Client: A tryptophan sits among acidic residues on one helix of my target, Enhancer of rudimentary homolog from Kickxellaceae. I have a nanobody design for that surface.

The target: MPHSILLLQRSNKKDSRLYEDFDTPEEALERLIWMFEDRLKALCPTVLNINYSLDDLNRFIDQHKECSLLVLDLGLNAYISHDMAWIKSSIHAHLQRLLLKSKGPNMGIP

The starting nanobody: EVQLVESGGGLVQAGGSLRLSCAASGFTSRIYYSYWYRQAPGKEREWVAAILYRLLTFYADSVKGRFTISRDNSKNTVYLQMNSLKPEDTAVYYCNVNGSATGSDGDDYWGQGTQVTVSS

A model of the two together, with the target as the first chain:
């Protein structure tokens, strides 16, 4: 699982910078999604069934001054830098894989 | 020793409501992805709903607007609120959760199912 480093800067202010590392790129993508979900819960603290679209998440990502993911390439033994566009497409691809699960329970079929 | 305990199934008249629960125990990590599936007699299992992370939800076309998947922030519990039930919703409902960010099959867990019967 390639080690990953998420680099964010929310605004032009340098104190809005965030650096965080993860064991996998999927964990880094999850961190970004959780930040967005935390923002939604803060804006709508009494709404029980908040929902959002992928466009809403993409707009949240676009609001950042900097948003990059460094992913360890095992073949090169070096980190490859990826921009916002790559991050958005990676989130989309990951969600599609999660929703296309074909495996199901065999628990009724002795 | 991870266990999923489903509850809330039963017999209900068409137009009624049920709330299914899926309580996970024995997890040392968080639940990343949660799903409900169903299987009617003589039919293939079909996906019903998903909640990815905390707030991102998806539904099969046949249940949109009637069913709501949710999770309890303070518990490892996933819910399926089923409203405006129809006889074609009759099935065994299965809870499925995954405890890894990658969605690895090795972290995939299933409940034994709970019967929902909707009478006309």
């Amino acid at each position: 699982m390639p080690h990953s480093i998420l680099l964010l800067q929310r605004s032009n202010k340098k104190d809005s910078r965030l650096y965080e590392d993860f064991d996998t790129p999927e964990e880094a993508l999850e961190r970004l999604i959780w930040m967005f979900e935390d923002r939604l819960k803060a804006l709508c603290p009494t709404v029980l069934n908040i929902n959002y679209s992928l466009d809403d998440l993409n707009r949240f990502i676009d609001q950042h001054k900097e948003c990059s993911l460094l992913v360890l390439d095992l073949g090169l033994n070096a980190y490859i830098s990826h921009d916002m566009a790559w991050i958005k497409s990676s989130i989309h691809a990951h969600l599609q894989r999660l929703l296309l699960k074909s495996k199901g329970p065999n628990m009724g079929i002795p | 020793e991870v266990q999923l305990v489903e509850s809330g199934g039963g017999l209900v008249q068409a137009g009624g409501s049920l709330r299914l629960s899926c309580a996970a125990s024995g997890f040392t990590s968080r639940i990343y992805y949660s799903y409900w599936y169903r299987q009617a007699p003589g039919k293939e299992r079909e996906w019903v709903a998903a909640i990815l992370y905390r707030l991102l939800t998806f539904y099969a076309d046949s249940v949109k607007g009637r069913f709501t998947i949710s999770r309890d922030n303070s518990k490892n519990t996933v819910y399926l609120q089923m409203n405006s039930l129809k006889p074609e919703d009759t099935a065994v409902y299965y809870c499925n959760v995954n405890g890894s960010a990658t969605g690895s099959d090795g972290d995939d867990y299933w409940g034994q199912g709970t019967q929902v019967t909707v009478s006309s």

Consultant: That is the target's Trp34, with each chain numbered sequentially. All structures and binding changes here are computed, not measured.

Client: Is the effect of Y33F/D108S on affinity positive, negative or null?

Consultant: Negative, as predicted. In the binder's CDR1, Phe33 still rests on target Leu98 but lacks the hydroxyl that bonded to His94. In CDR3, Ser108 gives up the salt bridge to target Lys101. Either loss could matter.

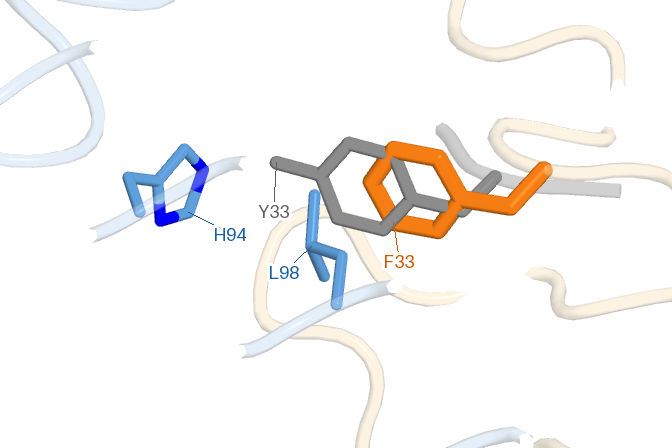
Y33F beside target His94 and Leu98, with the old side chain gray, the new orange and target residues blue. The close-ups each come from a single predicted structure, whose polar contacts are dashed; only those that persist from model to model count as bonds in the text.

Client: Is Y33N/N96Y a better binder than the starting design?

Consultant: No, it is predicted to be poorer. The short Asn33 loses target His94 and hardly reaches Leu98, while CDR3's Tyr96 only grazes target Lys101. Binder Arg30 also loses its salt bridge to target Glu30.

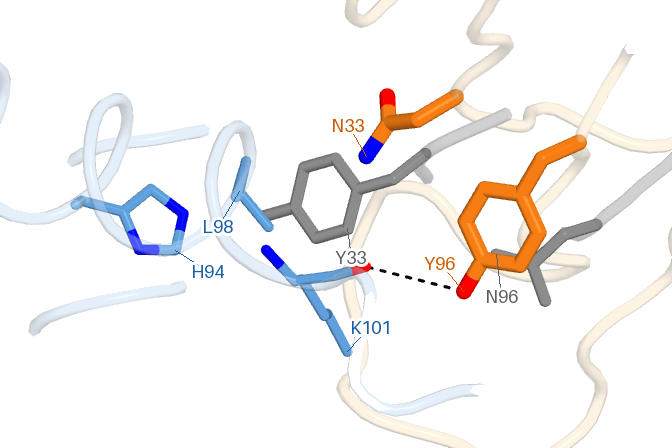
Y33N/N96Y with target His94, Leu98 and Lys101.

Client: What does L56V/D105Y do to affinity?

Consultant: It lowers predicted affinity sharply, leaving no reliable pose. CDR2's Leu56 lies against target Tyr52 and Leu95, whereas CDR3's Asp105 has no lasting contact. Valine may be too short for that hydrophobic patch.

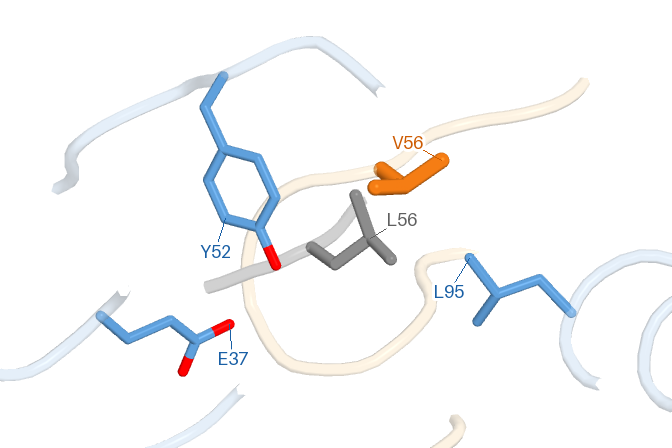
L56V with target Glu37, Tyr52 and Leu95.

Client: Does Y33R/G99T bind better or worse?

Consultant: Worse, in the model. Arg33 keeps contact with target Leu98 but not the His94 bond, and CDR3's position 99 stays unengaged. Binder Ala101 also slips off target Glu26 and Glu27.

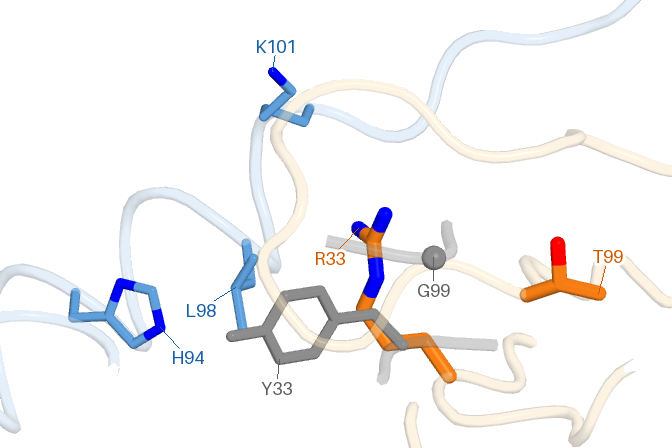
Y33R/G99T with target His94, Leu98 and Lys101.

Client: Should I expect L52W/A101N to leave binding intact?

Consultant: Expect a large change for the worse, with no trustworthy pose. CDR2's Leu52 nestles against target Leu98 and Leu99, where tryptophan may be too bulky. Asparagine could also disturb CDR3's fit against target Glu26 and Glu27.

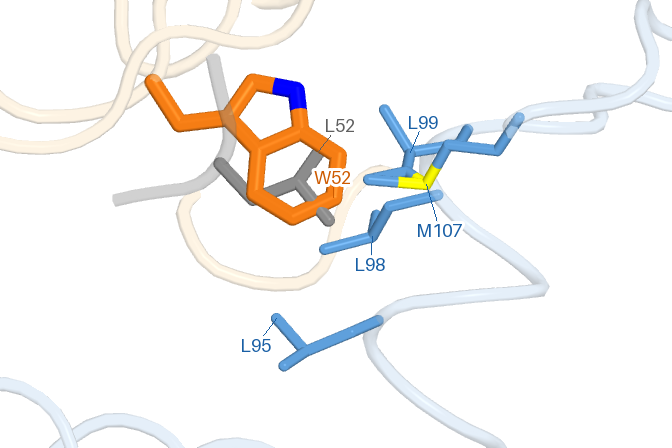
L52W with target Leu95, Leu98 and Leu99.

Client: Would you call Y53R/L56F stronger or weaker?

Consultant: Far weaker by prediction, and the pose is uncertain. CDR2's Tyr53 covers target Glu30, Ile33 and Trp34. Arginine may suit that partly greasy surface poorly, or phenylalanine may crowd binder Leu56's place.

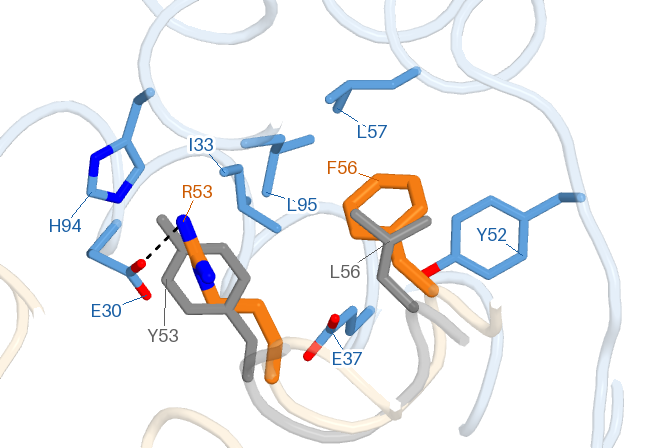
Y53R/L56F with target Glu30, Ile33, Tyr52 and Leu95.

Client: What is the effect of Y33K/R54Y?

Consultant: Strongly negative in the model, which cannot place the binder with confidence. CDR2's Arg54 lies on target Trp34, bonds to its backbone and forms salt bridges with Glu37 and Asp38. Tyrosine cannot supply that charge, and binder Tyr33's ring goes too.

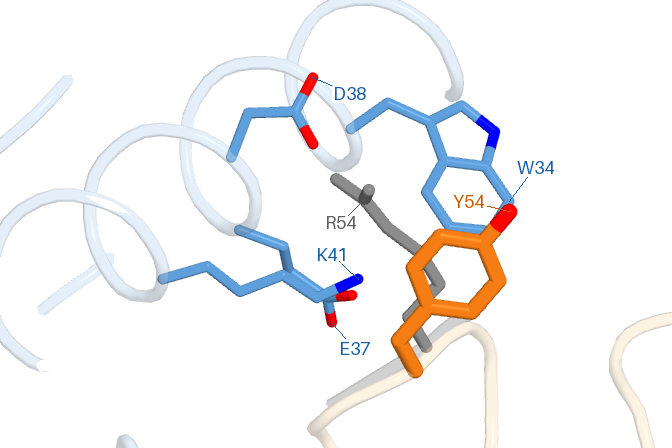
R54Y with target Trp34, Glu37, Asp38 and Lys41.

Client: Is F58Y/A101L a better binder?

Consultant: Yes, it is predicted to be better, and becomes the working design. CDR2's Tyr58 leans on target Leu99 as phenylalanine did. Binder Leu101 keeps alanine's contacts with target Glu26, Glu27 and His94 and adds Glu30. That longer reach plausibly helps, though neither swap is isolated.

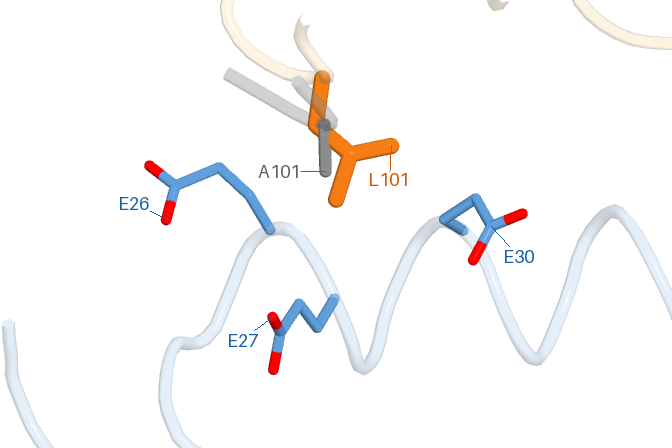
A101L with target Glu26, Glu27 and Glu30.

Client: What does R30T/G103D do to the working design's affinity?

Consultant: It lowers the computed affinity. CDR1's Thr30 still touches target Trp34 but cannot pair charges with Glu30. CDR3's Asp103 loses the backbone hydrogen bond that glycine made to target Lys101.

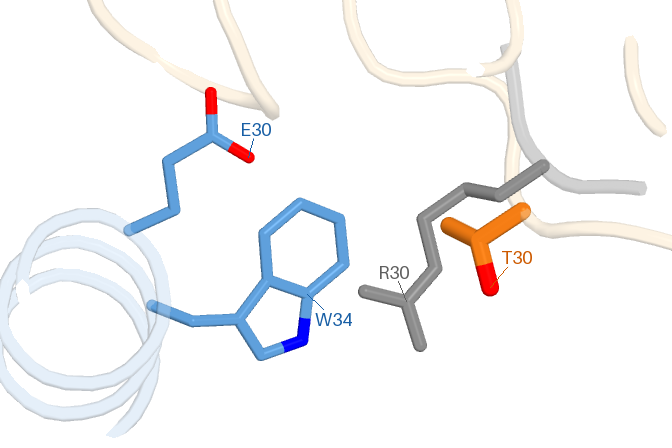
R30T with target Glu30 and Trp34.

Client: Does Y33E/Y58V bind better or worse?

Consultant: Worse; predicted binding drops. Binder Glu33 holds neither target His94 nor Leu98, although Val58 still meets Leu99. The pose shifts, and binder Arg30 and Tyr32 come away from target Glu30.

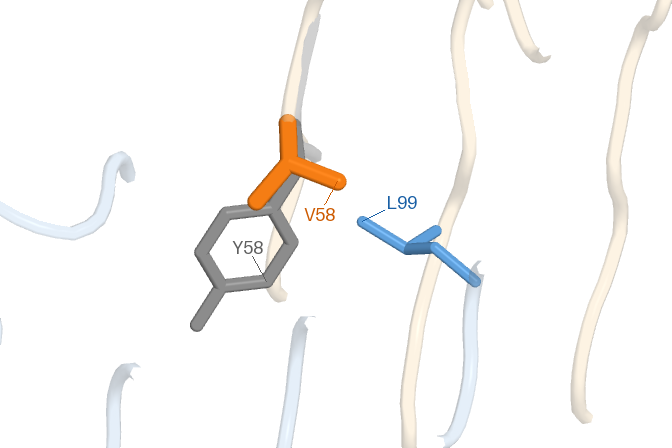
Y58V near target Leu99, with the old binder laid onto the new pose.

Client: Does S29E/R30P leave binding intact?

Consultant: It changes modelled binding for the worse. CDR1's position 29 makes no steady contact either way, while Pro30 loses both target Glu30 and Trp34. Losing the arginine is the likelier cause.

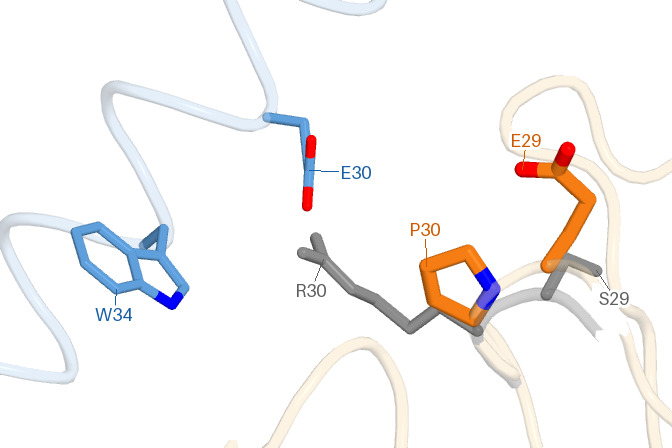
S29E/R30P with target Glu30 and Trp34.

Client: Is Y53G/R54H stronger or weaker?

Consultant: Much weaker, the prediction says. Binder Gly53 has no side chain to cover target Glu30 and Ile33. His54 stays on target Trp34 and bonds to Lys41, but both its salt bridges disappear.

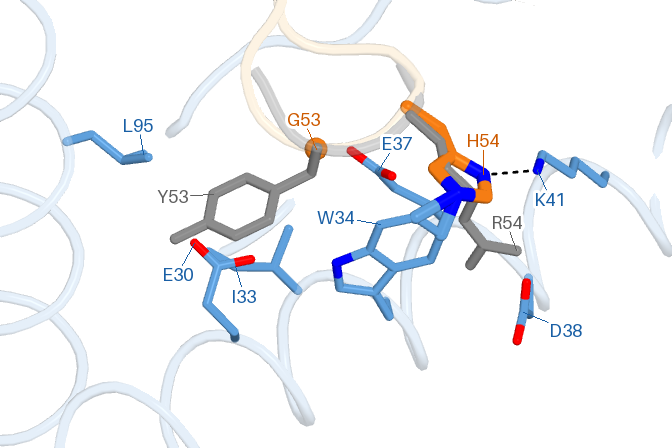
Y53G/R54H with target Glu30, Ile33, Trp34, Glu37, Asp38 and Lys41.

Client: What is the effect of L56W/S104G?

Consultant: Strongly negative as computed, with no dependable pose. CDR3's Ser104 only brushes target Lys101, so suspicion falls on binder position 56. Smaller and larger replacements all fare badly, suggesting a close fit for leucine, though each comes with another swap.

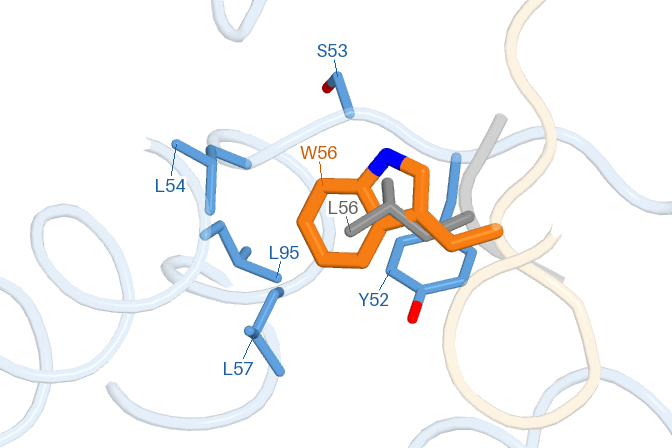
L56W with target Tyr52, Leu54 and Leu95.

Client: Is L55H/T102I a better binder?

Consultant: No, it is predicted to be far poorer. CDR2's His55 keeps target Glu37, Ile50 and Tyr52 and bonds to Ile50's backbone, but loses Leu40; a polar ring may suit this hydrophobic spot badly. CDR3's Ile102 picks up target Glu30, while binder Arg30 and Tyr32 lose it.

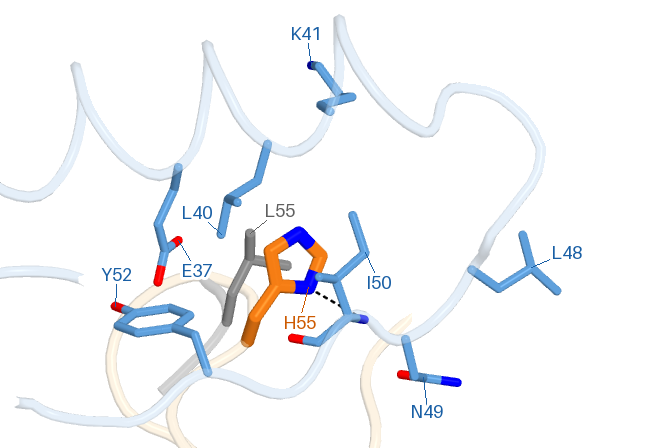
L55H with target Glu37, Leu40, Ile50 and Tyr52.

Client: What does Y32R/G106E do to affinity?

Consultant: It raises predicted affinity, so both swaps join the working design. CDR1's Arg32 lies against target Glu30 as tyrosine did and adds a salt bridge. CDR3's position 106 makes no stable contact before or after, so the charge pairing is the likelier contributor.

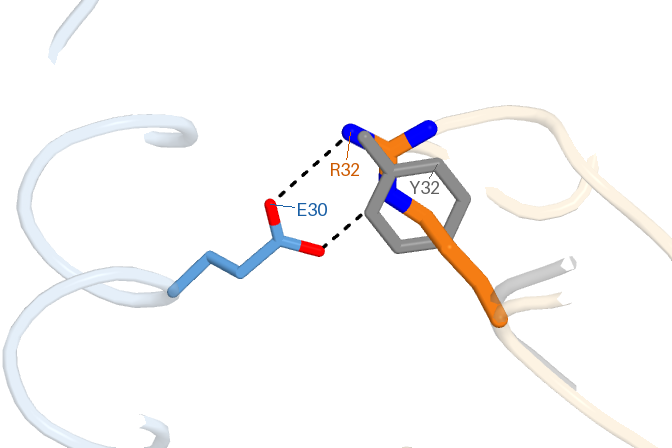
Y32R with target Glu30.

Client: Does R30P/R54Q bind better or worse?

Consultant: Worse, by prediction. Binder Pro30 again abandons target Glu30 and Trp34. Gln54 stays on target Trp34 and trades a nearby like charge, Lys41, for a hydrogen bond with it. That apparently cannot offset the lost salt bridges, including those to Glu37 and Asp38.

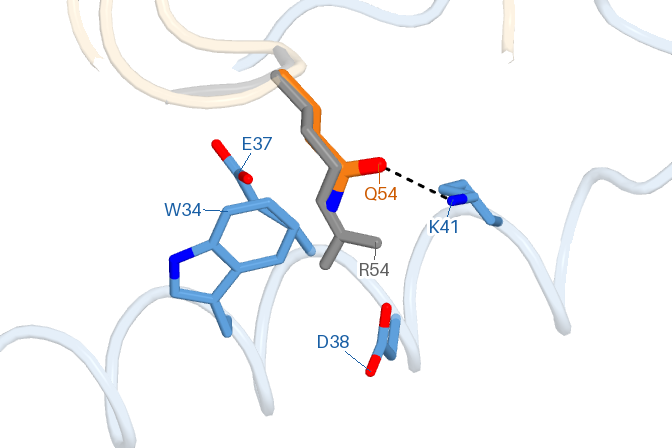
R54Q with target Trp34, Glu37, Asp38 and Lys41.

Client: Should I expect Y35V/D108E to change binding?

Consultant: Yes, for the better in the model, and both swaps are kept. CDR1's Tyr35 bonded to target Leu98's backbone and touched Lys103; the smaller Val35 meets Ser102 instead. Binder Tyr33 loses its His94 bond but gains target Lys101 and Ser102, perhaps because that helix can settle closer. Binder position 108 has no persistent contact on either side of this swap, so the contacts leave its role unexplained.

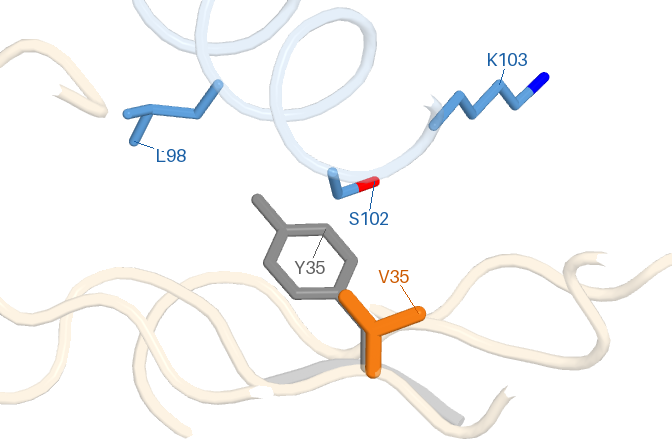
Y35V with target Leu98, Ser102 and Lys103.

Client: Which design is best overall?

Consultant: The one carrying Y32R/Y35V/F58Y/A101L/G106E/D108E. It is predicted to bind far better than the start, with a confidently modelled interface.

Its sequence: EVQLVESGGGLVQAGGSLRLSCAASGFTSRIRYSVWYRQAPGKEREWVAAILYRLLTYYADSVKGRFTISRDNSKNTVYLQMNSLKPEDTAVYYCNVNGSLTGSDEDEYWGQGTQVTVSS

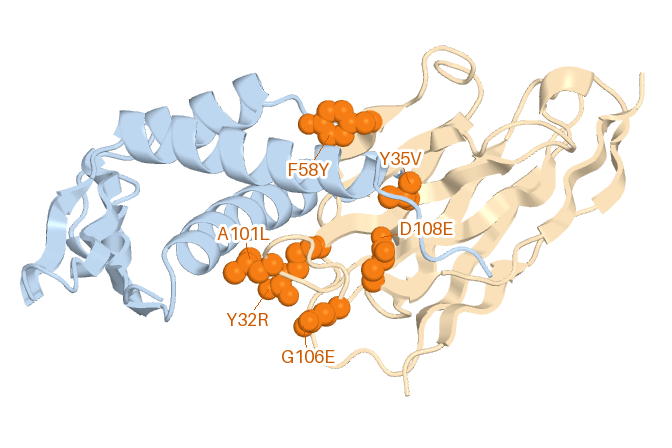
The final complex, target pale blue and binder pale orange, with side chains changed from the start as orange spheres.

Client: So what does this target want from a binder?

Consultant: The predictions favor positive charge along its acidic helix: binder Arg30 and Arg32 facing target Glu30, and Arg54 lying over Trp34 to reach Glu37 and Asp38. They favor leucines at binder 52, 55 and 56 against the hydrophobic surface of target Leu40, Ile50, Tyr52, Leu95, Leu98 and Leu99. Tyrosines suit binder 33, 53 and 58, with valine at 35 and leucine at 101.

Every variant changes two residues, so single-position lessons are inferences. Still, the predictions argue against removing those arginines, replacing binder Tyr33 or Tyr53, resizing Leu52 or Leu56, or putting a polar ring at binder 55.